The target was a SnoaL-like domain-containing protein from Leptospira.

Target sequence: MNAQSIRKKVNRLNEMILAGNVIEAFQEFYHPAVVMQENTQNPTVGFEENLAREKDFVAKVKWNLEKVLGTIVDEENNRSIVEWELDYVHKEWGHIKATQASVQTWKDGKIFHERFYYTVK

Starting minibinder sequence: SELLRELEDAVQRGDIPAVAAFLRKHFGEEAPELIERFRRIFRSGGAGSHSLIALVRLARKLIRRLQ

Backbone model:
């Protein structure tokens, strides 16, 4: 195995997030040129801006539930999908509940593109 | 309401200029402060932070005040 499998990397990423090591996971698994997008919102380009936004988010939330519902990996096409059930209170936005799919495209062993899908009711 | 649909659609597209134009049209002197509230949410939180939920809640709250 001359490259670490995407499944092993996604499993480690998910484990670090669930353990509260969100910023460390971001630094380990996200590409320097990462692009991240929520639903149809404008994407956020680049590692430093996305890292700053992650730090801001982590500082403002208190988790009630954070659960991986499933992980799908397409090794051939360098893609992964993680389904999450999330329930938390955000200091500024209040109570948030969401079931989301995080769709990840891998490049050079790191997440190069990630898009989050969830509904707003 | 058609007003809610218009504002919410712009929010869902991430169309900050359209949100600003809507707020200027319907909220007069309050519009600059409201535009900055929307911009702050658009800028804040990482991907997966569910900022769209916060944006839609704000839009709905504002439209209810007009009705």
């Amino acid at each position: 195995m001359n490259a670490q499998s995407i499944r092993k990397k996604v499993n480690r990423l998910n484990e670090m997030i669930l353990a509260g090591n969100v910023i460390e996971a971001f630094q380990e698994f996200y590409h320097p040129a990462v692009v991240m997008q929520e639903n149809t919102q404008n994407p956020t380009v680049g590692f430093e801006e996305n890292l700053a936004r992650e730090k801001d988010f982590v500082a403002k939330v208190k988790w009630n539930l954070e659960k991986v519902l499933g992980t799908i990996v397409d090794e051939e096409n360098n893609r992964s999908i993680v389904e999450w059930e999330l329930d938390y209170v955000h200091k500024e936005w209040g109570h948030i509940k969401a079931t989301q799919a995080s769709v990840q495209t891998w490049k050079d062993g790191k997440i190069f593109h990630e898009r989050f899908y969830y509904t707003v009711k | 309401s058609e007003l809610l649909r218009e504002l919410e659609d712009a929010v869902q597209r991430g169309d900050i200029p359209a949100v600003a134009a809507f707020l200027r049209k319907h909220f007069g002197e309050e519009a600059p402060e409201l535009i900055e509230r929307f911009r702050r949410i658009f800028r804040s939180g990482g991907a997966g932070s569910h900022s769209l939920i916060a944006l839609v809640r704000l839009a709905r709250k504002l439209i209810r005040r007009l009705q």

All structures and binding outcomes were computed predictions, not measurements.

Trial 1 made p.Val11Asn + p.Ser49Glu in the binder. Benchmarked against the starting design, the variant ranked far lower for predicted binding. Binder Val11 had made a backbone hydrogen bond to target Gln41, while loop residue Ser49 bonded to target Glu38 and Tyr88. The variant could not be placed reliably, so repulsion between the new glutamate and target Glu38 was only a possible cause. The starting design remained the template, the best design so far.

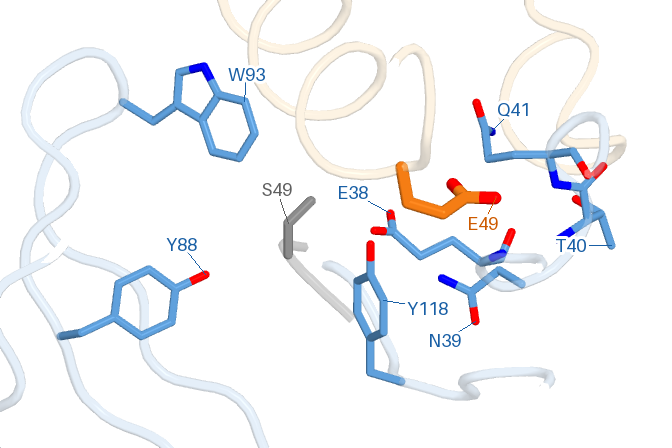
Variant p.Ser49Glu overlaid on the earlier pose, with the old side chain gray, the new orange, and target residues including Glu38 and Tyr88 blue. Here and below, any dashes link polar atoms that lie close in one sampled model; the discussion ignores those that don't recur across predictions.

With p.Ala47Tyr in trial 2, predicted affinity stayed about where it was, and the template was kept. The loop alanine had rested against target Met36 and Phe116; tyrosine instead met target Ile17 and Glu54. Binder Gly45 and Gly46 lost backbone bonds to target Arg53, perhaps cancelling any benefit.

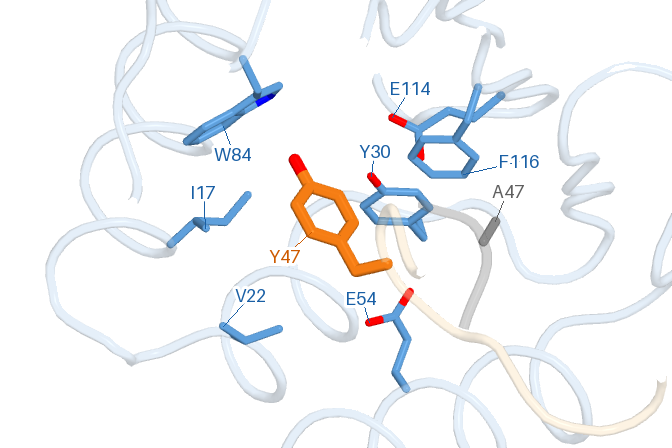
Substitution p.Ala47Tyr near target Ile17, Glu54 and Phe116, with the old binder overlaid on the new pose.

For p.Gly14Asn in trial 3, the computed binding verdict was neutral. The loop glycine had only grazed target Gln41 and Asn42, whereas asparagine lay against both and hydrogen-bonded to Asn42. Binder Val11 and Gln12 lost backbone bonds to target Gln41, suggesting an even trade. The template stood.

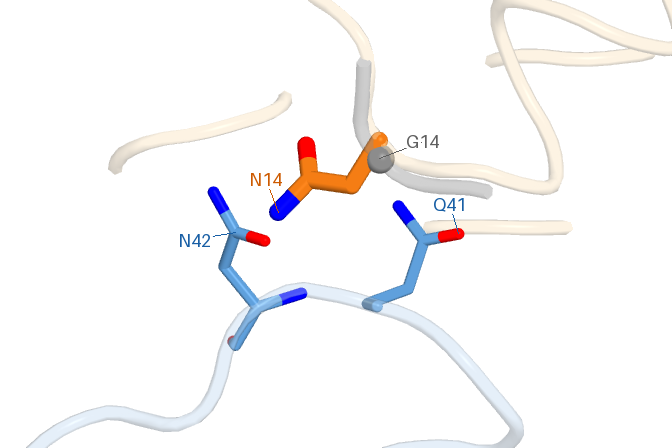
Substitution p.Gly14Asn beside target Gln41 and Asn42.

In the presence of p.Leu52Trp, trial 4, modelled binding appeared diminished. In helix 4, leucine had contacted target Asn39, Tyr118 and Val120. Tryptophan kept these and reached target Gln41, but lost backbone bonds to target Glu38 and Tyr118, possibly because its bulk displaced the main chain. It was discarded.

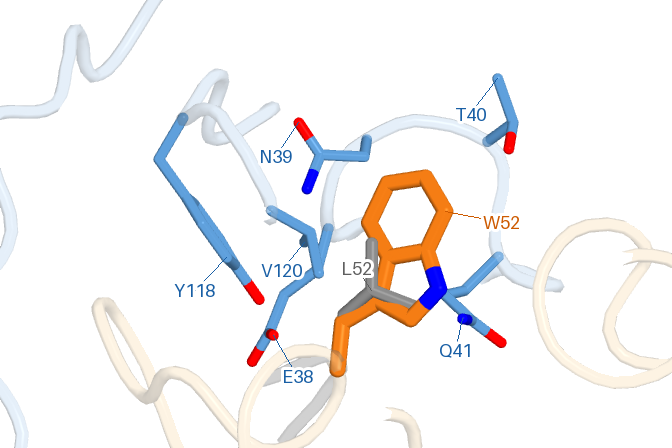
Substitution p.Leu52Trp among target Glu38, Asn39, Tyr118 and Val120.

The predicted binding call for p.Arg57Glu, trial 5, was a loss. This helix 4 arginine had hydrogen-bonded to the backbone of target Trp93 and His95. Glutamate found no lasting contact, probably because it is shorter and cannot donate hydrogen bonds to carbonyls. The template kept arginine.

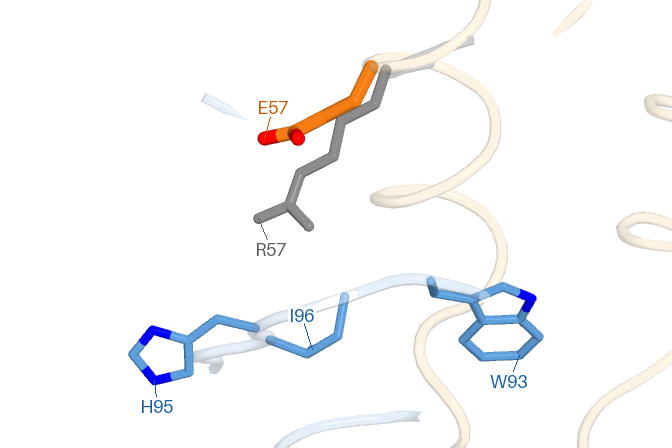
Substitution p.Arg57Glu near target Trp93, His95 and Ile96.

Trial 6 combined p.Ser49Val + p.Arg60Asn. Compared with the template, the variant ranked lower for predicted binding and was dropped. Valine preserved serine's packing against target Phe57 and Trp93 but lost the bonds to target Glu38 and Tyr88. In helix 4, asparagine gave up arginine's bond to the backbone of target Lys121. Either loss could have mattered.

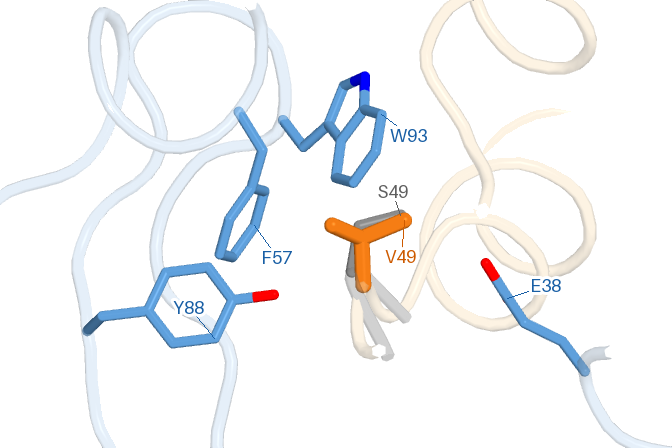
Substitution p.Ser49Val with target Glu38, Phe57, Tyr88 and Trp93.

With p.Gln12Ile + p.Ala54Leu in trial 7, expected affinity fell, leaving the template unchanged. In helix 1, isoleucine kept the backbone bond to target Thr40 but not Gln41. In helix 4, leucine added target Ile96 to alanine's contact with target Trp93. Binder Ser49 and Ser51 lost contact with that tryptophan, hinting at crowding, although neither substitution was tested alone.

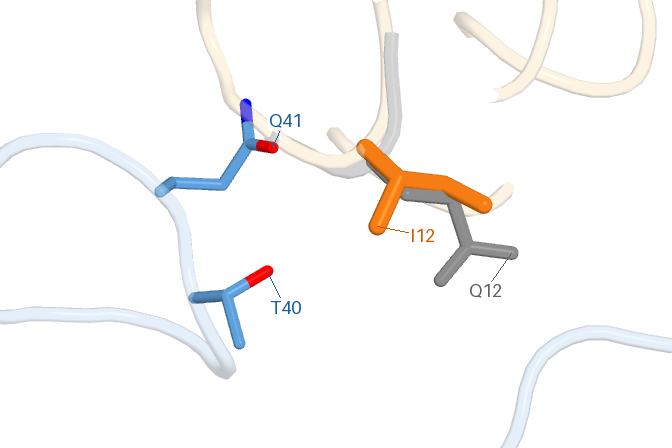
Substitution p.Gln12Ile beside target Thr40 and Gln41.

For p.Ser51Arg in trial 8, the computed binding verdict was favorable. At the start of helix 4, serine had hydrogen-bonded to target Glu38. Arginine formed a salt bridge there, retaining the backbone bond and the packing against target Trp93. Charge pairing plausibly outweighed both the nearby positive charge of target Arg53 and hydrogen bonds lost elsewhere. This variant became the template.

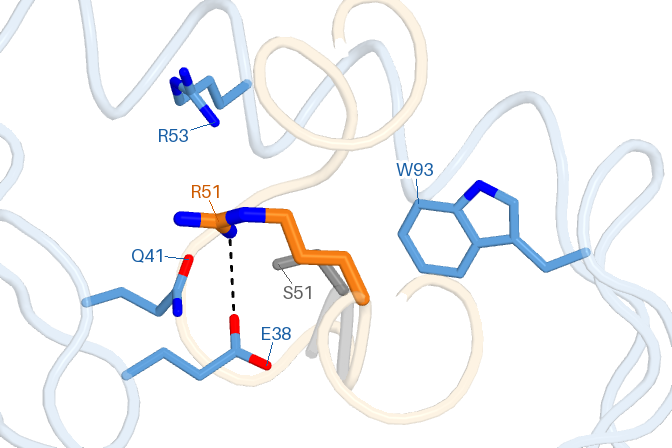
Substitution p.Ser51Arg among target Glu38, Gln41, Arg53 and Trp93.

In the presence of p.His50Asp, trial 9, modelled binding appeared essentially unaffected. Aspartate kept the loop histidine's hydrogen bonds to target Glu38, Tyr88 and Gln100 while shedding its packing against target Leu86, Tyr88 and Ala98. The ring therefore seemed dispensable when the polar contacts survived. The substitution was not adopted.

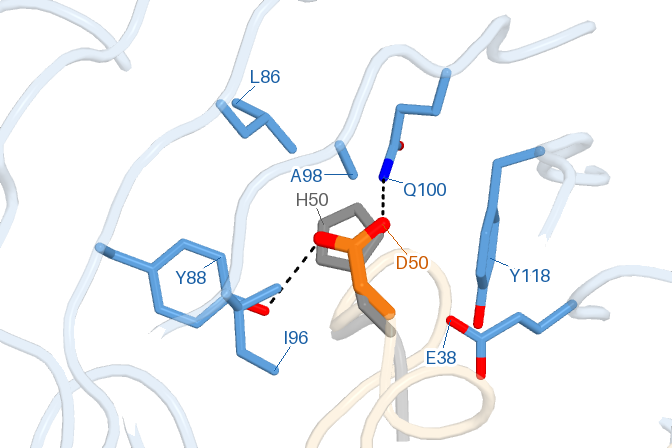
Substitution p.His50Asp with target Leu86, Tyr88, Ala98 and Gln100.

The predicted binding call for p.His50Asn + p.Leu52Val, trial 10, was a gain. Asparagine kept histidine's hydrogen bonds with less packing, as aspartate had, but carried no charge. Valine retained leucine's contacts with target Tyr118 and Val120 and exchanged target Asn39 for Glu38 and Gln41. Binder Arg51 also settled against target Glu38. Smaller side chains may have allowed a closer fit, though their contributions were not separated. Both entered the template.

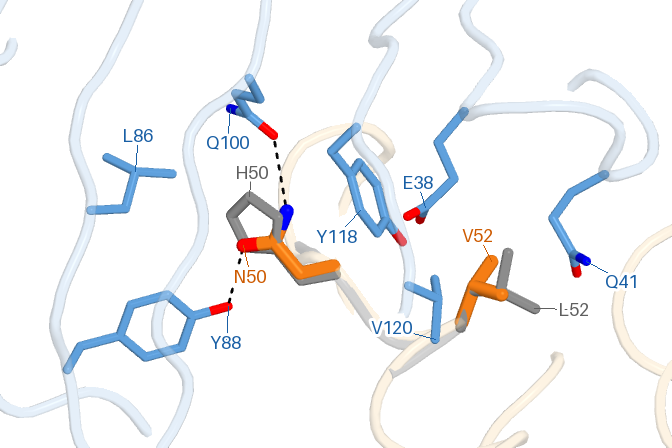
Substitutions p.His50Asn + p.Leu52Val among target Glu38, Tyr88, Gln100 and Tyr118.

Trial 11 introduced p.Gln12Arg. Benchmarked against the template, it ranked about equally for predicted binding and was set aside. Arginine kept the backbone bonds to target Thr40 and Gln41 and reached target Val120, bonding to its backbone. Binder Val52 lost contact with target Glu38, which may have offset the addition.

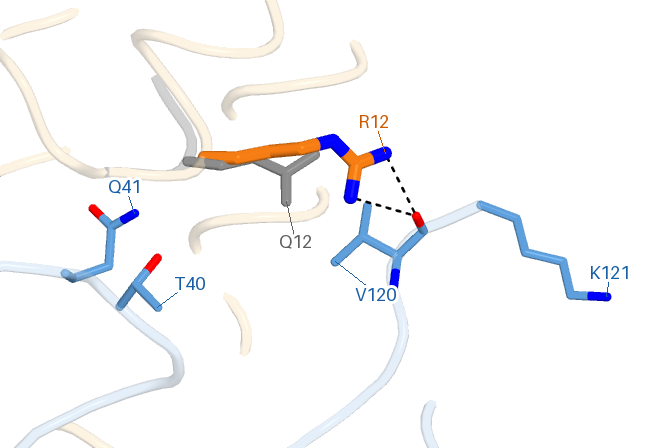
Substitution p.Gln12Arg near target Thr40, Gln41 and Val120.

With p.Arg43Tyr + p.Gly46Ser in trial 12, predicted affinity held roughly level, and the template stood. In helix 3, tyrosine only brushed target Arg53, as arginine had. Serine replaced the loop glycine's backbone bond to that residue with packing against target Glu54 and Phe57, while binder Asn50 lost its bond to target Tyr88. The rearrangement apparently balanced out.

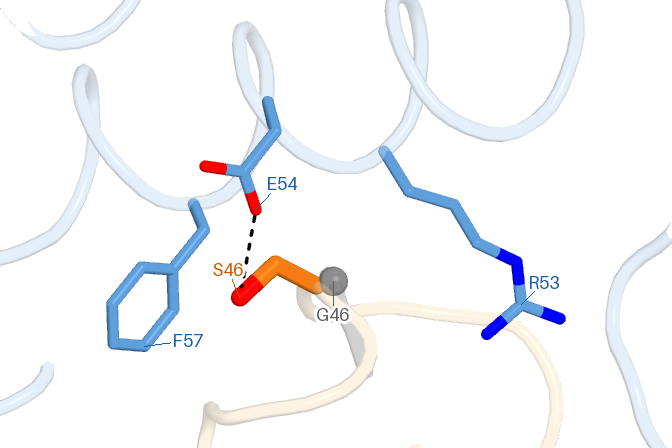
Substitution p.Gly46Ser beside target Arg53, Glu54 and Phe57.

For p.Gly45Met in trial 13, the computed binding verdict was strongly unfavorable. Glycine had made backbone bonds to target Arg53 and Asp56; methionine instead lay against target Met36 and Arg53. Binder Phe42 and Gly46 also lost their bonds to target Arg53. Despite some new contacts nearby, the long side chain probably distorted a turn suited to glycine, which the template retained.

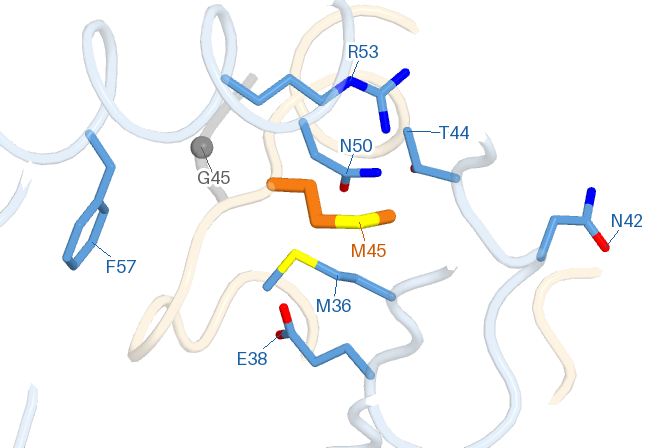
Substitution p.Gly45Met with target Met36, Arg53 and Phe57.

In the presence of p.Val11His + p.Arg43Lys, trial 14, modelled binding appeared diminished. Histidine kept valine's backbone bond from helix 1 to target Gln41, and lysine remained at the fringe of target Arg53. Binder Ser44 and Arg57 even gained hydrogen bonds, so the contacts did not explain the decline. Neither substitution was kept.

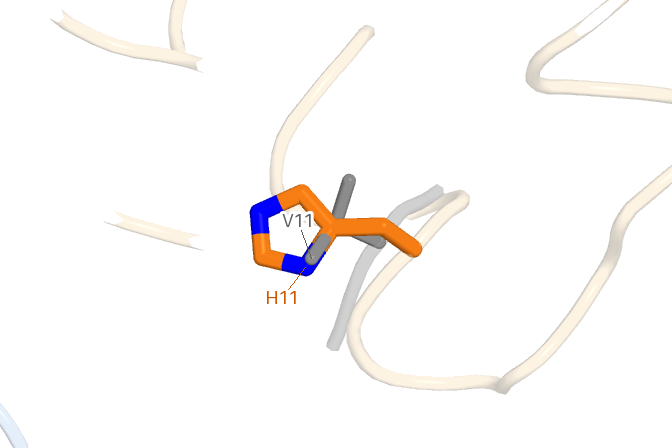
Substitution p.Val11His, with no target residue near enough to draw.

The predicted binding call for p.Ala47Ile + p.Ala54Pro, trial 15, was a gain. Isoleucine left alanine's partners, target Met36, Gln37 and Phe116, for target Tyr30 and Glu54, making a backbone bond to the latter. Proline rested on target Trp93 as alanine had. Backbone bonds to target Arg53 shifted from binder Gly45 and Gly46 to Arg43 and Ser44, and binder Ser49 regained its bond to target Glu38. Hydrophobic packing, a stiffer first turn of helix 4, or both may have helped. The pair joined the template.

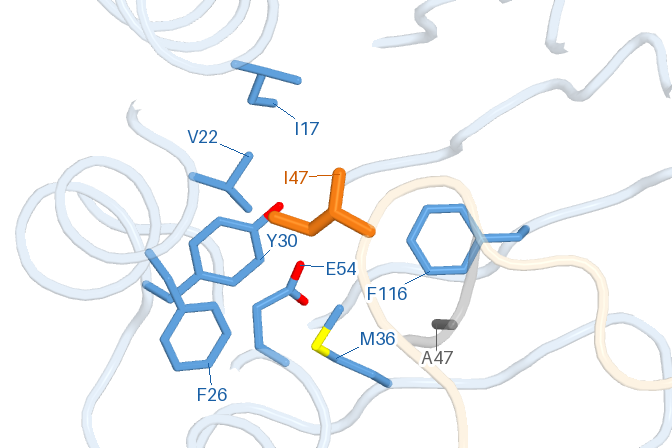
Substitution p.Ala47Ile near target Tyr30, Met36 and Glu54, with the old binder overlaid on the new pose.

Trial 16 combined p.Ser44Asn + p.Ile53Phe. Set against the template, the variant ranked far lower for predicted binding and was dropped. Asparagine lost the loop serine's backbone bond to target Arg53 and most of its contact with target Trp93. In helix 4, phenylalanine added target Ala98 to isoleucine's contacts with target Ile96, Tyr118 and Val120, while binder Ser49 lost its backbone bond to target Gln100. A loosened loop or an oversized ring could have been responsible.

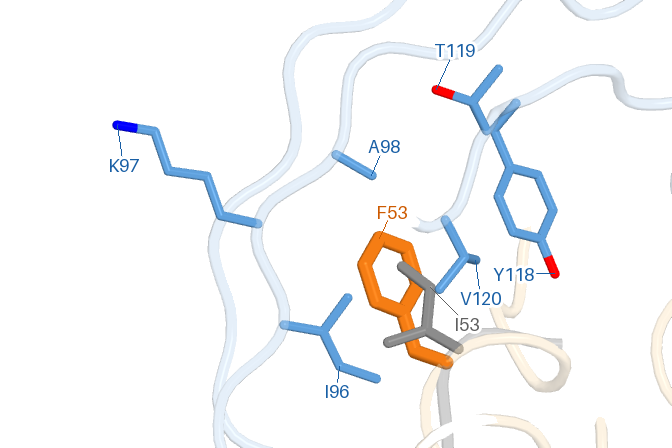
Substitution p.Ile53Phe among target Ile96, Ala98, Tyr118 and Val120.

The best design overall came from trial 15. It carried p.Ala47Ile + p.His50Asn + p.Ser51Arg + p.Leu52Val + p.Ala54Pro and ranked far above the start for predicted binding, with a confidently modelled interface.

Final sequence: SELLRELEDAVQRGDIPAVAAFLRKHFGEEAPELIERFRRIFRSGGIGSNRVIPLVRLARKLIRRLQ

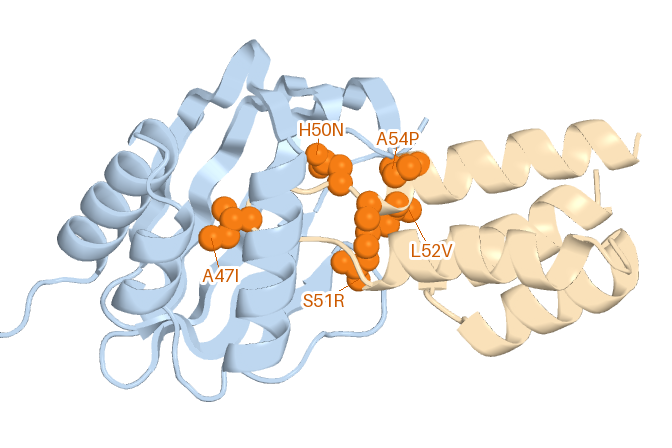
The final complex, with the target pale blue, the binder pale orange, and side chains differing from the start as orange spheres.

The predictions favored an interface carried by binder positions 44 to 54, spanning the loop and the start of helix 4. Its polar core paired binder Ser49 and Arg51 with target Glu38, and a hydrogen-bonding side chain at 50 with target Tyr88. Around it, the preferred binder residues were aliphatic: isoleucine at 47 against target Tyr30, valine at 52 and isoleucine at 53 against target Tyr118 and Val120, and proline at 54 against target Trp93. Much of that evidence came from paired substitutions. At the edges, binder Arg57 and Arg60 reached the target backbone, while positions 11 and 12 held target Thr40 and Gln41 through backbone bonds.

Extra contacts from binder positions 12, 14 and 46 brought no predicted gain. The models disfavored methionine in place of glycine at 45, tryptophan at 52 and glutamate at 57. Less certainly, they argued against replacing binder Val11, Ser44, Ser49 or Arg60, or placing phenylalanine at 53 or leucine at 54. Above all, they discouraged adding bulk that cost backbone hydrogen bonds around target Glu38 and Arg53.